# Tuning a minibinder against an HflX N-terminal domain protein

The target was a GTPase HflX N-terminal domain-containing protein from Bacteroidota, and the sequence used may be just one domain of it. The binding site consisted largely of loops, including the N-terminal stretch, which offered exposed backbone groups and a mix of acidic and basic side chains.

Target sequence: MKSLTGYKIIISGLVSYKIDLEEYLPSIKKRITELGGEIVGQHIQRRGVSRSRKLGGSKDLNKPLSTETYISSGKVDELKEMVKQFDCDIVVFINDLTKSQINNLEKLTNTKVEIFQGQQE

Starting binder, a helical design of 92 residues: SLEEQLARDLAVLREAREEVVSAQTPEWRRRSAGRMIRVVAHAFDKFGVLEEYPEEARRIEAAEKSPGWKRLITGLYEEIVAILRRGAARLQ

Modelled complex:
Amino acid sequence: MKSLTGYKIIISGLVSYKIDLEEYLPSIKKRITELGGEIVGQHIQRRGVSRSRKLGGSKDLNKPLSTETYISSGKVDELKEMVKQFDCDIVVFINDLTKSQINNLEKLTNTKVEIFQGQQE
Amino acid sequence: SLEEQLARDLAVLREAREEVVSAQTPEWRRRSAGRMIRVVAHAFDKFGVLEEYPEEARRIEAAEKSPGWKRLITGLYEEIVAILRRGAARLQ
């Protein structure tokens, strides 16, 4: 895992409503801090079951909400504002992202985006 | 060992400089320069640079307090590396 020394970090991602963030996030935050990062914000979109009522419109809670940015466009707009407000150096994303999604998020938020890699050495 | 610690910190510093150079917008570059300054400050503290080279350290660390220095920090990279090597060598 590469060093995060000097980074001001927003943790972002898409997490099922069924997952208790108070159980899920602490180990991720601890790992980031151990690597030298300073967490300045948290931006987690919750994926619920109260989405579209279209017939046959069931969605897998483990899939992205957007092929372009993984999280919804409205949430990307919020993240962009948080990057400015907190002077964020890097967004650490807790979901796996494609290279295209990383590039799109970087362009839209005007900051670096990386995937959390808590298990790599 | 101090040599291994120096090598790790210089690798982080190199990465930070590369992020400044490759930043896609002026706003992104400003934030990346801020990160580079914080990396430098951490390394200066670790290797005793503040005690041995106070004027050089103060000039470089002042970049975080001055917008003009943020744009100049990457131009100081070779001086920063040299100071860190000298600091580490004195601690051995």

At the start, binder helix 1 met the target through E15 and E19, and helix 2 through W28, R30, R31, R35, R38 and H42. All structures and outcomes here were computed, with nothing measured experimentally. Each candidate was made from the best design so far, called the parent, and compared with it.

## 1. T74D

Binder T74, in helix 4, had no steady contact with the target. With aspartate there, predicted affinity rose sharply, and this candidate became the parent. D74 made no lasting contact either, but binder T25 now rested against target N110. The effect was presumably indirect, and the contacts did not reveal its route.

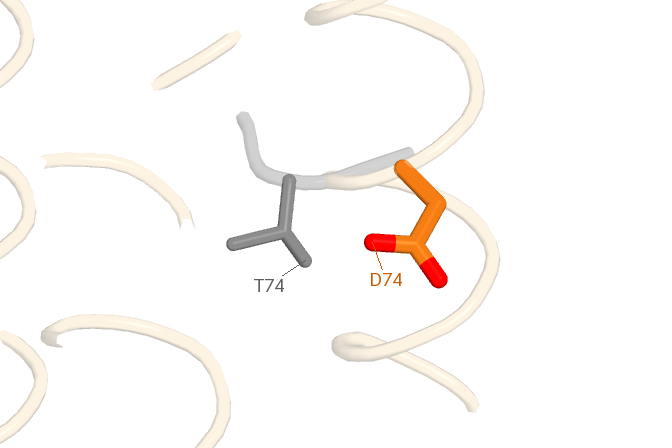
T74D, with the old binder overlaid on the new pose, the old side chain gray and the new one orange; target residues, blue in close-ups, are too distant to appear. Dashes in these pictures mark polar contacts in a single prediction; the text goes by what most predictions agree on, which may be fewer bonds.

## 2. T25L/R31K

Binder T25, in a loop, touched and hydrogen-bonded to target N110. R31, in helix 2, bonded to that residue's backbone and lay against target D87. The modelled interaction became much weaker, and no reliable binding pose emerged. Leucine lacks a hydroxyl and lysine has fewer hydrogen-bond donors than arginine, so either change could have loosened the hold on N110.

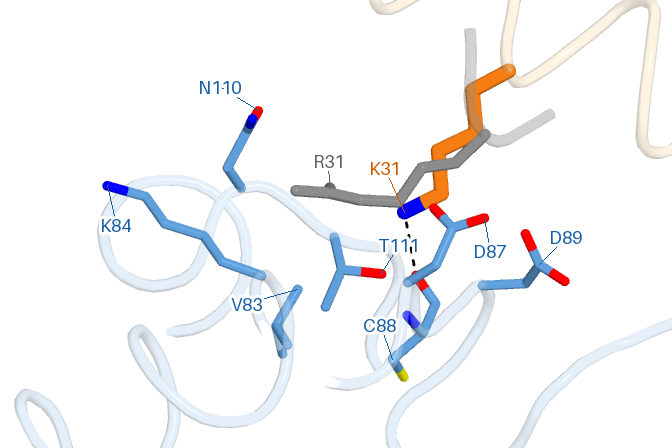
R31K, with target residues including D87, C88 and N110.

## 3. V12N/R35L

Binder V12, in helix 1, only grazed target S3 and T5. R35, in helix 2, hydrogen-bonded to the target's T5 backbone and lay across G6 and Y7. The pair came out far behind in the prediction.

N12 bonded to the T5 backbone and L35 touched target G6, Y7 and D89, but the pose shifted and binder E19 lost its hold on Y7. A backbone bond supplied from another position apparently could not preserve the original arrangement.

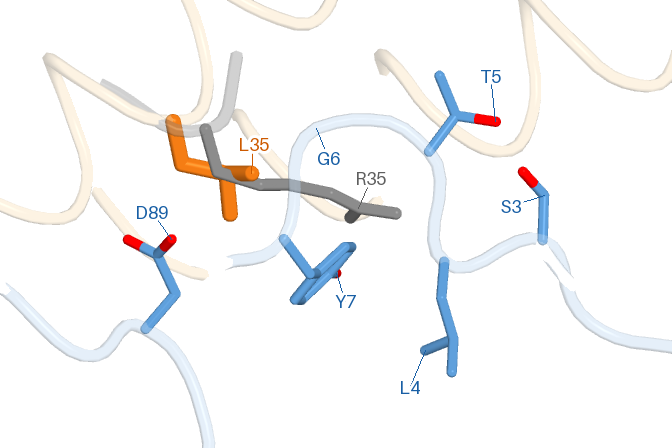
R35L beside target S3 through Y7 and D89.

## 4. E19W/W28Q

Binder E19 sat against target Y7 and K112, with a hydrogen bond to the first and a salt bridge to the second. Binder W28 covered target E106, N110, T111 and K112. The calculation strongly disfavored this candidate and could not place it with confidence. Losing both a charge pair and a broad aromatic contact was the likely cause, though their shares could not be separated.

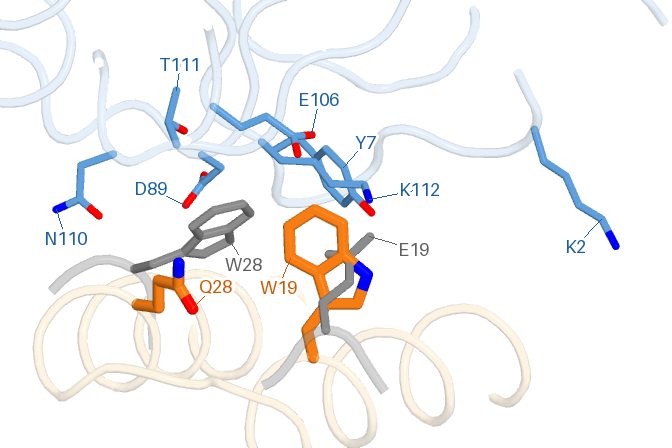
E19W/W28Q, with target residues including Y7, E106, N110 and K112.

## 5. R38Q

In helix 2, binder R38 formed a salt bridge with target D89, hydrogen-bonded to the G6 backbone and leaned on K8 despite their shared positive charge. The glutamine version was a far poorer predicted binder, with no dependable pose. Any relief from repulsion was probably outweighed by losing the guanidinium group that linked G6 and D89.

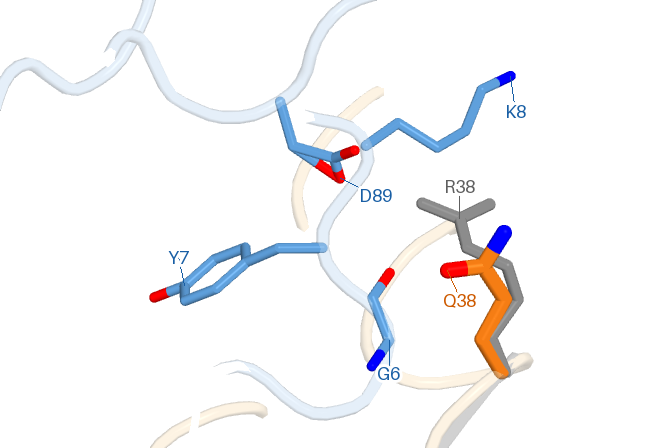
R38Q overlaid on the parent's pose, near target G6, Y7, K8 and D89.

## 6. R35P

Proline replaced binder R35, which had bonded to the target's T5 backbone and rested on G6 and Y7. Predicted affinity fell steeply, and the binder's placement became uncertain. Proline cannot donate that hydrogen bond, and it may also have distorted helix 2, which carried most of the interface.

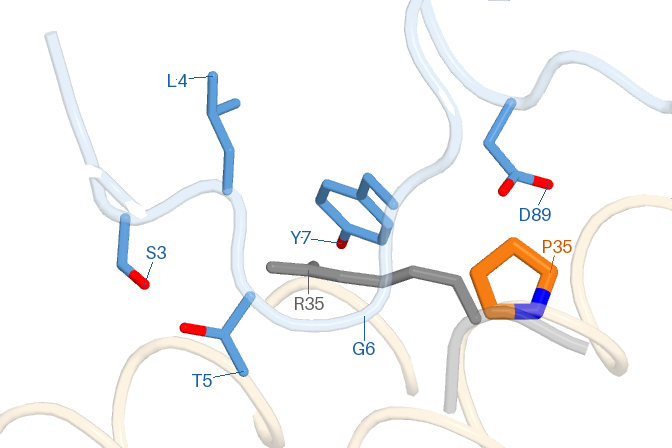
R35P, with target S3 through Y7 and D89.

## 7. E15Q

Binder E15, in helix 1, formed a salt bridge with target K2. Glutamine left the prediction essentially level, and the parent was retained. Q15 still touched K2 and added a hydrogen bond to target Y7, while binder E27 no longer sat near the like-charged target D87. The salt bridge seemed either minor or replaceable.

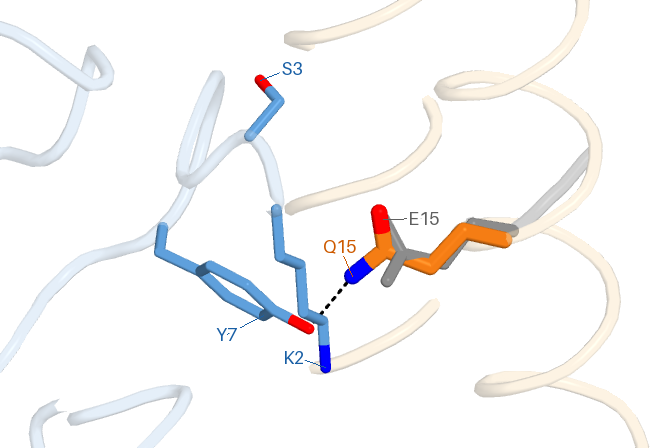
E15Q near target K2, S3 and Y7.

## 8. R38K

Lysine took the place of binder R38, the partner of target G6, K8 and D89. The modelled interaction got much weaker, and no convincing pose was found. Positive charge alone was evidently insufficient. Arginine's longer reach and flat head with several donors probably let it engage a backbone carbonyl and a carboxylate at once.

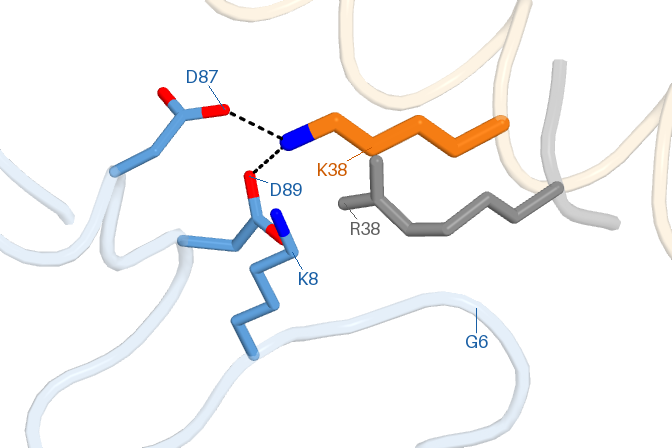
R38K, with target G6, K8, D87 and D89.

## 9. E27N/G87A

Binder E27, in helix 2, lay close to another acid, target D87. The binder's own G87, in helix 4, had no regular target partner. This combination was heavily disfavored by the calculation.

N27 hydrogen-bonded to target N110 and binder R31 reached target T111. However, binder T25 lost its bond to N110, and binder E19 no longer nestled against target Y7 and K112. Those losses may have outweighed the removal of a repulsion, but neither change was tested alone.

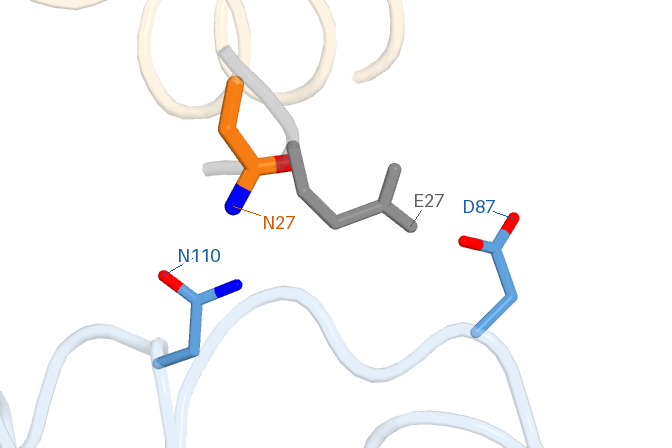
E27N, with target D87 and N110.

## 10. R35E

This change reversed the charge of binder R35, which ran along target T5, G6 and Y7. The candidate finished far behind the parent in the prediction and lacked a well-defined pose. Glutamate cannot donate a hydrogen bond to a backbone carbonyl, and the nearby target D89 may have repelled it too.

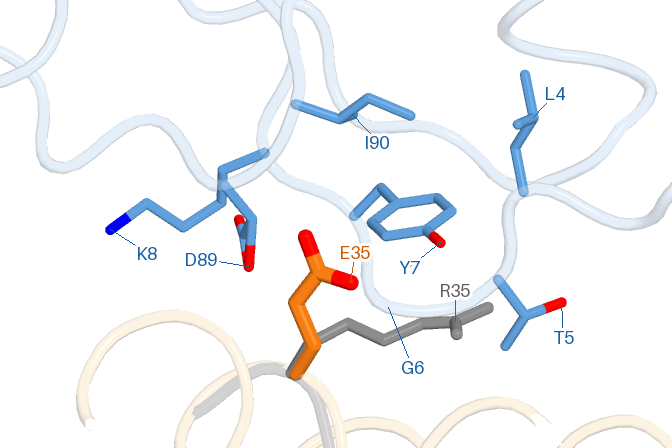
R35E overlaid on the parent's pose, with target residues including T5, G6, Y7 and D89.

## 11. E19Q

An amide replaced the carboxylate of binder E19, which had hydrogen-bonded to target Y7 and paired with K112. Predicted affinity fell. Q19 kept the Y7 contacts but let go of K112. Binder T25 also parted from target N110, and binder W28 from target E106. Since glutamine is about the same size, the negative charge probably helped seat this side of the interface.

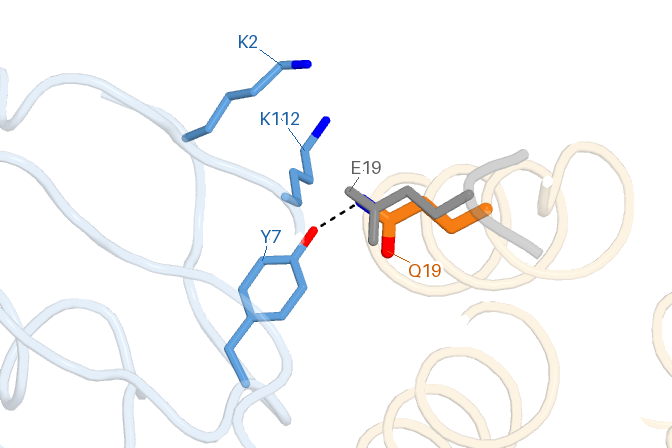
E19Q near target K2, Y7 and K112.

## 12. E3L/W69Y

Neither binder E3, in helix 1, nor W69, in helix 4, consistently touched the target. Changing both gave a better predicted binder, which became the parent. L3 and Y69 also stayed off the interface, but binder E27 traded its proximity to target D87 for a hydrogen bond with target N110. That adjustment may have helped, though which change produced it was unresolved.

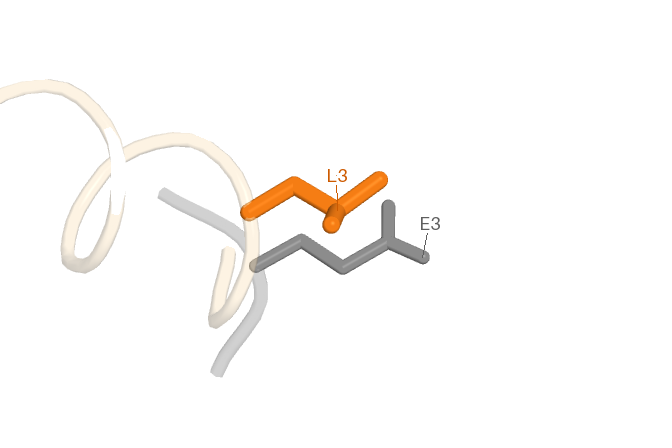
E3L, with no target residue near enough to draw.

## 13. E27N/W28E

In this parent, binder E27 bonded to target N110, while W28 spread over target E106 and N110 through K112. The modelled interaction got weaker. Neither new side chain held a steady contact, and binder T25 and E19 no longer rested on target N110 and K112, respectively. Binder V39 did gain a contact with target T5. Removing the large ring plausibly left this end of the interface unsupported, although E27N may have contributed.

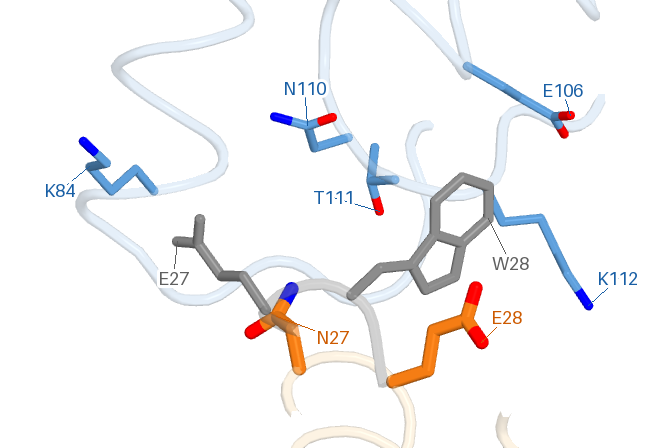
E27N/W28E, with target K84, E106 and N110 through K112.

## 14. R38E

Glutamate was substituted for binder R38, which sat beside target K8 while bonding to G6 and D89. The calculation disfavored it by a wide margin, yielding no trustworthy pose. An acid could in principle pair with K8, but it would probably repel D89 and had no hydrogen to offer the G6 carbonyl.

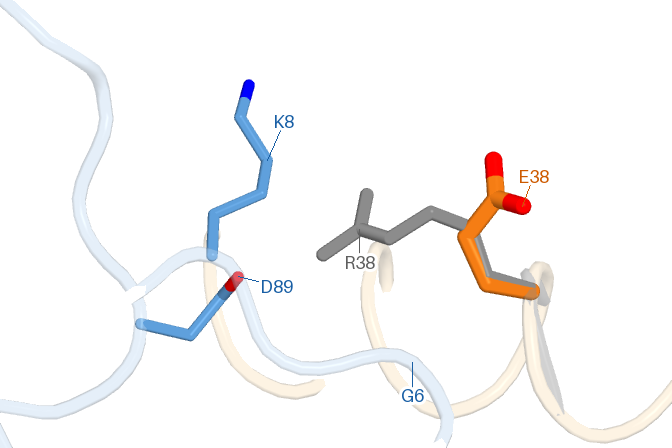
R38E overlaid on the parent's pose, beside target G6, K8 and D89.

## 15. E56I/V81A

Binder E56, in helix 3, and V81, in helix 4, had no persistent target contacts. This candidate came out ahead in the prediction and was carried forward as the parent. I56 and A81 made none either, and no contacts were gained or lost elsewhere. An effect on the binder's own helix packing was possible, but the interface did not explain the gain.

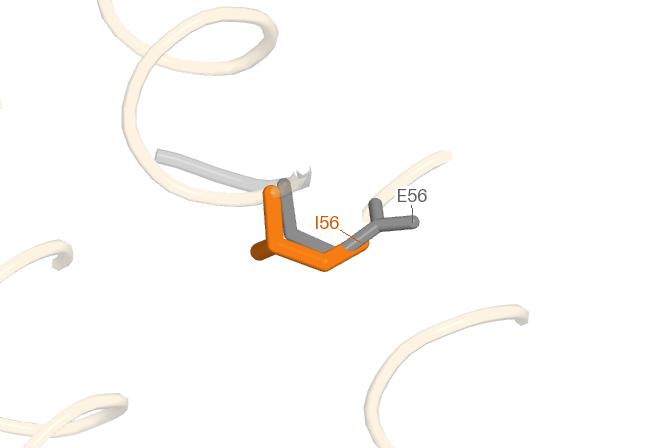
E56I, with no target residue within drawing distance.

## 16. E15Y/R35L

Binder E15 touched target K2 and formed a salt bridge with it. Binder R35 lay over target G6 and Y7, hydrogen-bonding to both Y7 and the T5 backbone. Predicted affinity dropped a long way, and the complex could not be modelled confidently. Leucine's inability to make those bonds fitted the earlier results at position 35, though the bulky tyrosine may have added its own cost.

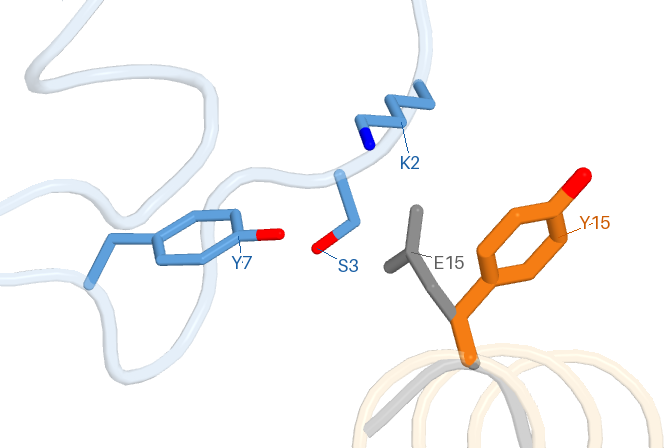
E15Y overlaid on the parent's pose, near target K2, S3 and Y7.

## 17. R38N

Asparagine stood in for binder R38, which linked the target's G6 backbone to D89 alongside K8. The result was a much poorer predicted binder without a settled pose. A short, neutral amide probably could not span the partners that arginine held together.

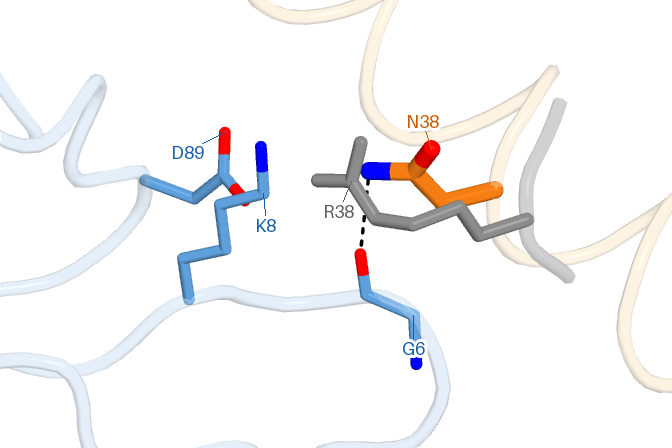
R38N, with target G6, K8 and D89.

## 18. W28R/G34K

Both changes lay in binder helix 2, where W28 covered target E106 and N110 through K112, and G34 had no stable target contact. The modelled interaction weakened greatly.

R28 touched and hydrogen-bonded to N110 alone, and K34 found no steady partner. Binder R38 gained contact with target G6, but binder T25 lost N110 and E19 no longer lay against K112. Arginine seemed a poor substitute for the ring's broad surface, although G34K could have shared the blame.

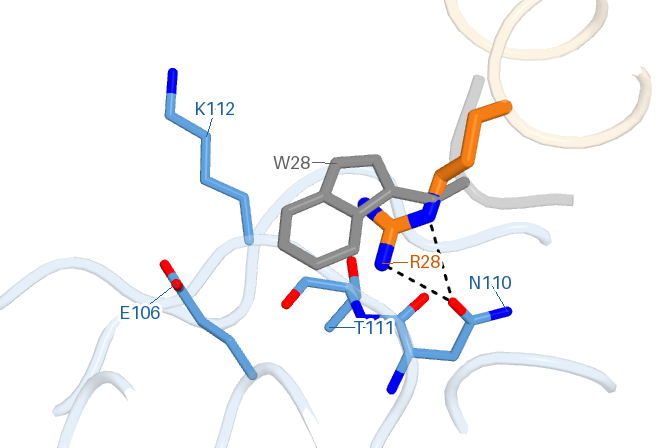
W28R beside target E106, N110, T111 and K112.

## The best design and what this target wants

Candidate 15 was the best overall. It carried E3L/E56I/W69Y/T74D/V81A and was a far better predicted binder than the start, with a confidently modelled interface.

Final sequence: SLLEQLARDLAVLREAREEVVSAQTPEWRRRSAGRMIRVVAHAFDKFGVLEEYPEIARRIEAAEKSPGYKRLIDGLYEEIAAILRRGAARLQ

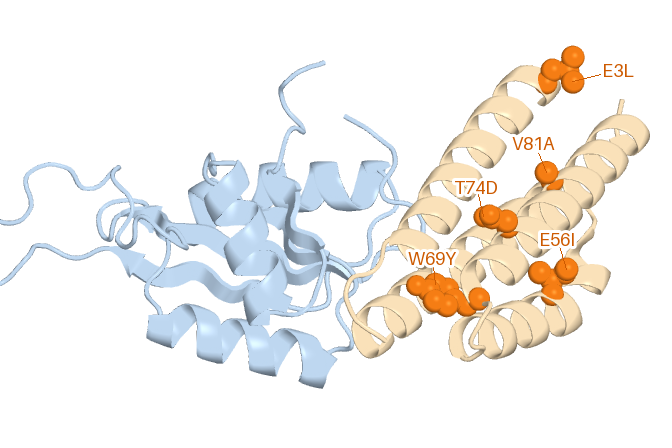
The final complex, with the target pale blue, the binder pale orange and side chains that differ from the start as orange spheres.

The predictions favored arginine at binder positions 35 and 38, where it could donate hydrogen bonds to the backbone of the target's N-terminal loop and, from 38, pair with target D89. Every candidate that replaced either fell far behind, even with lysine at 38.

They also favored glutamate at binder position 19, facing target Y7 and K112. A broad aromatic at 28, with T25 and R31 holding target N110, appeared valuable too, although that evidence came only from paired changes. Binder position 15 tolerated glutamine.

On this evidence, the things to avoid were shortening or reversing the charge of those arginines, putting proline at 35, neutralizing E19 and trading W28 for a polar side chain. Removing a like-charge contact was no guarantee of improvement. All the predicted gains came from positions without steady target contacts, with the interface side chains left in place.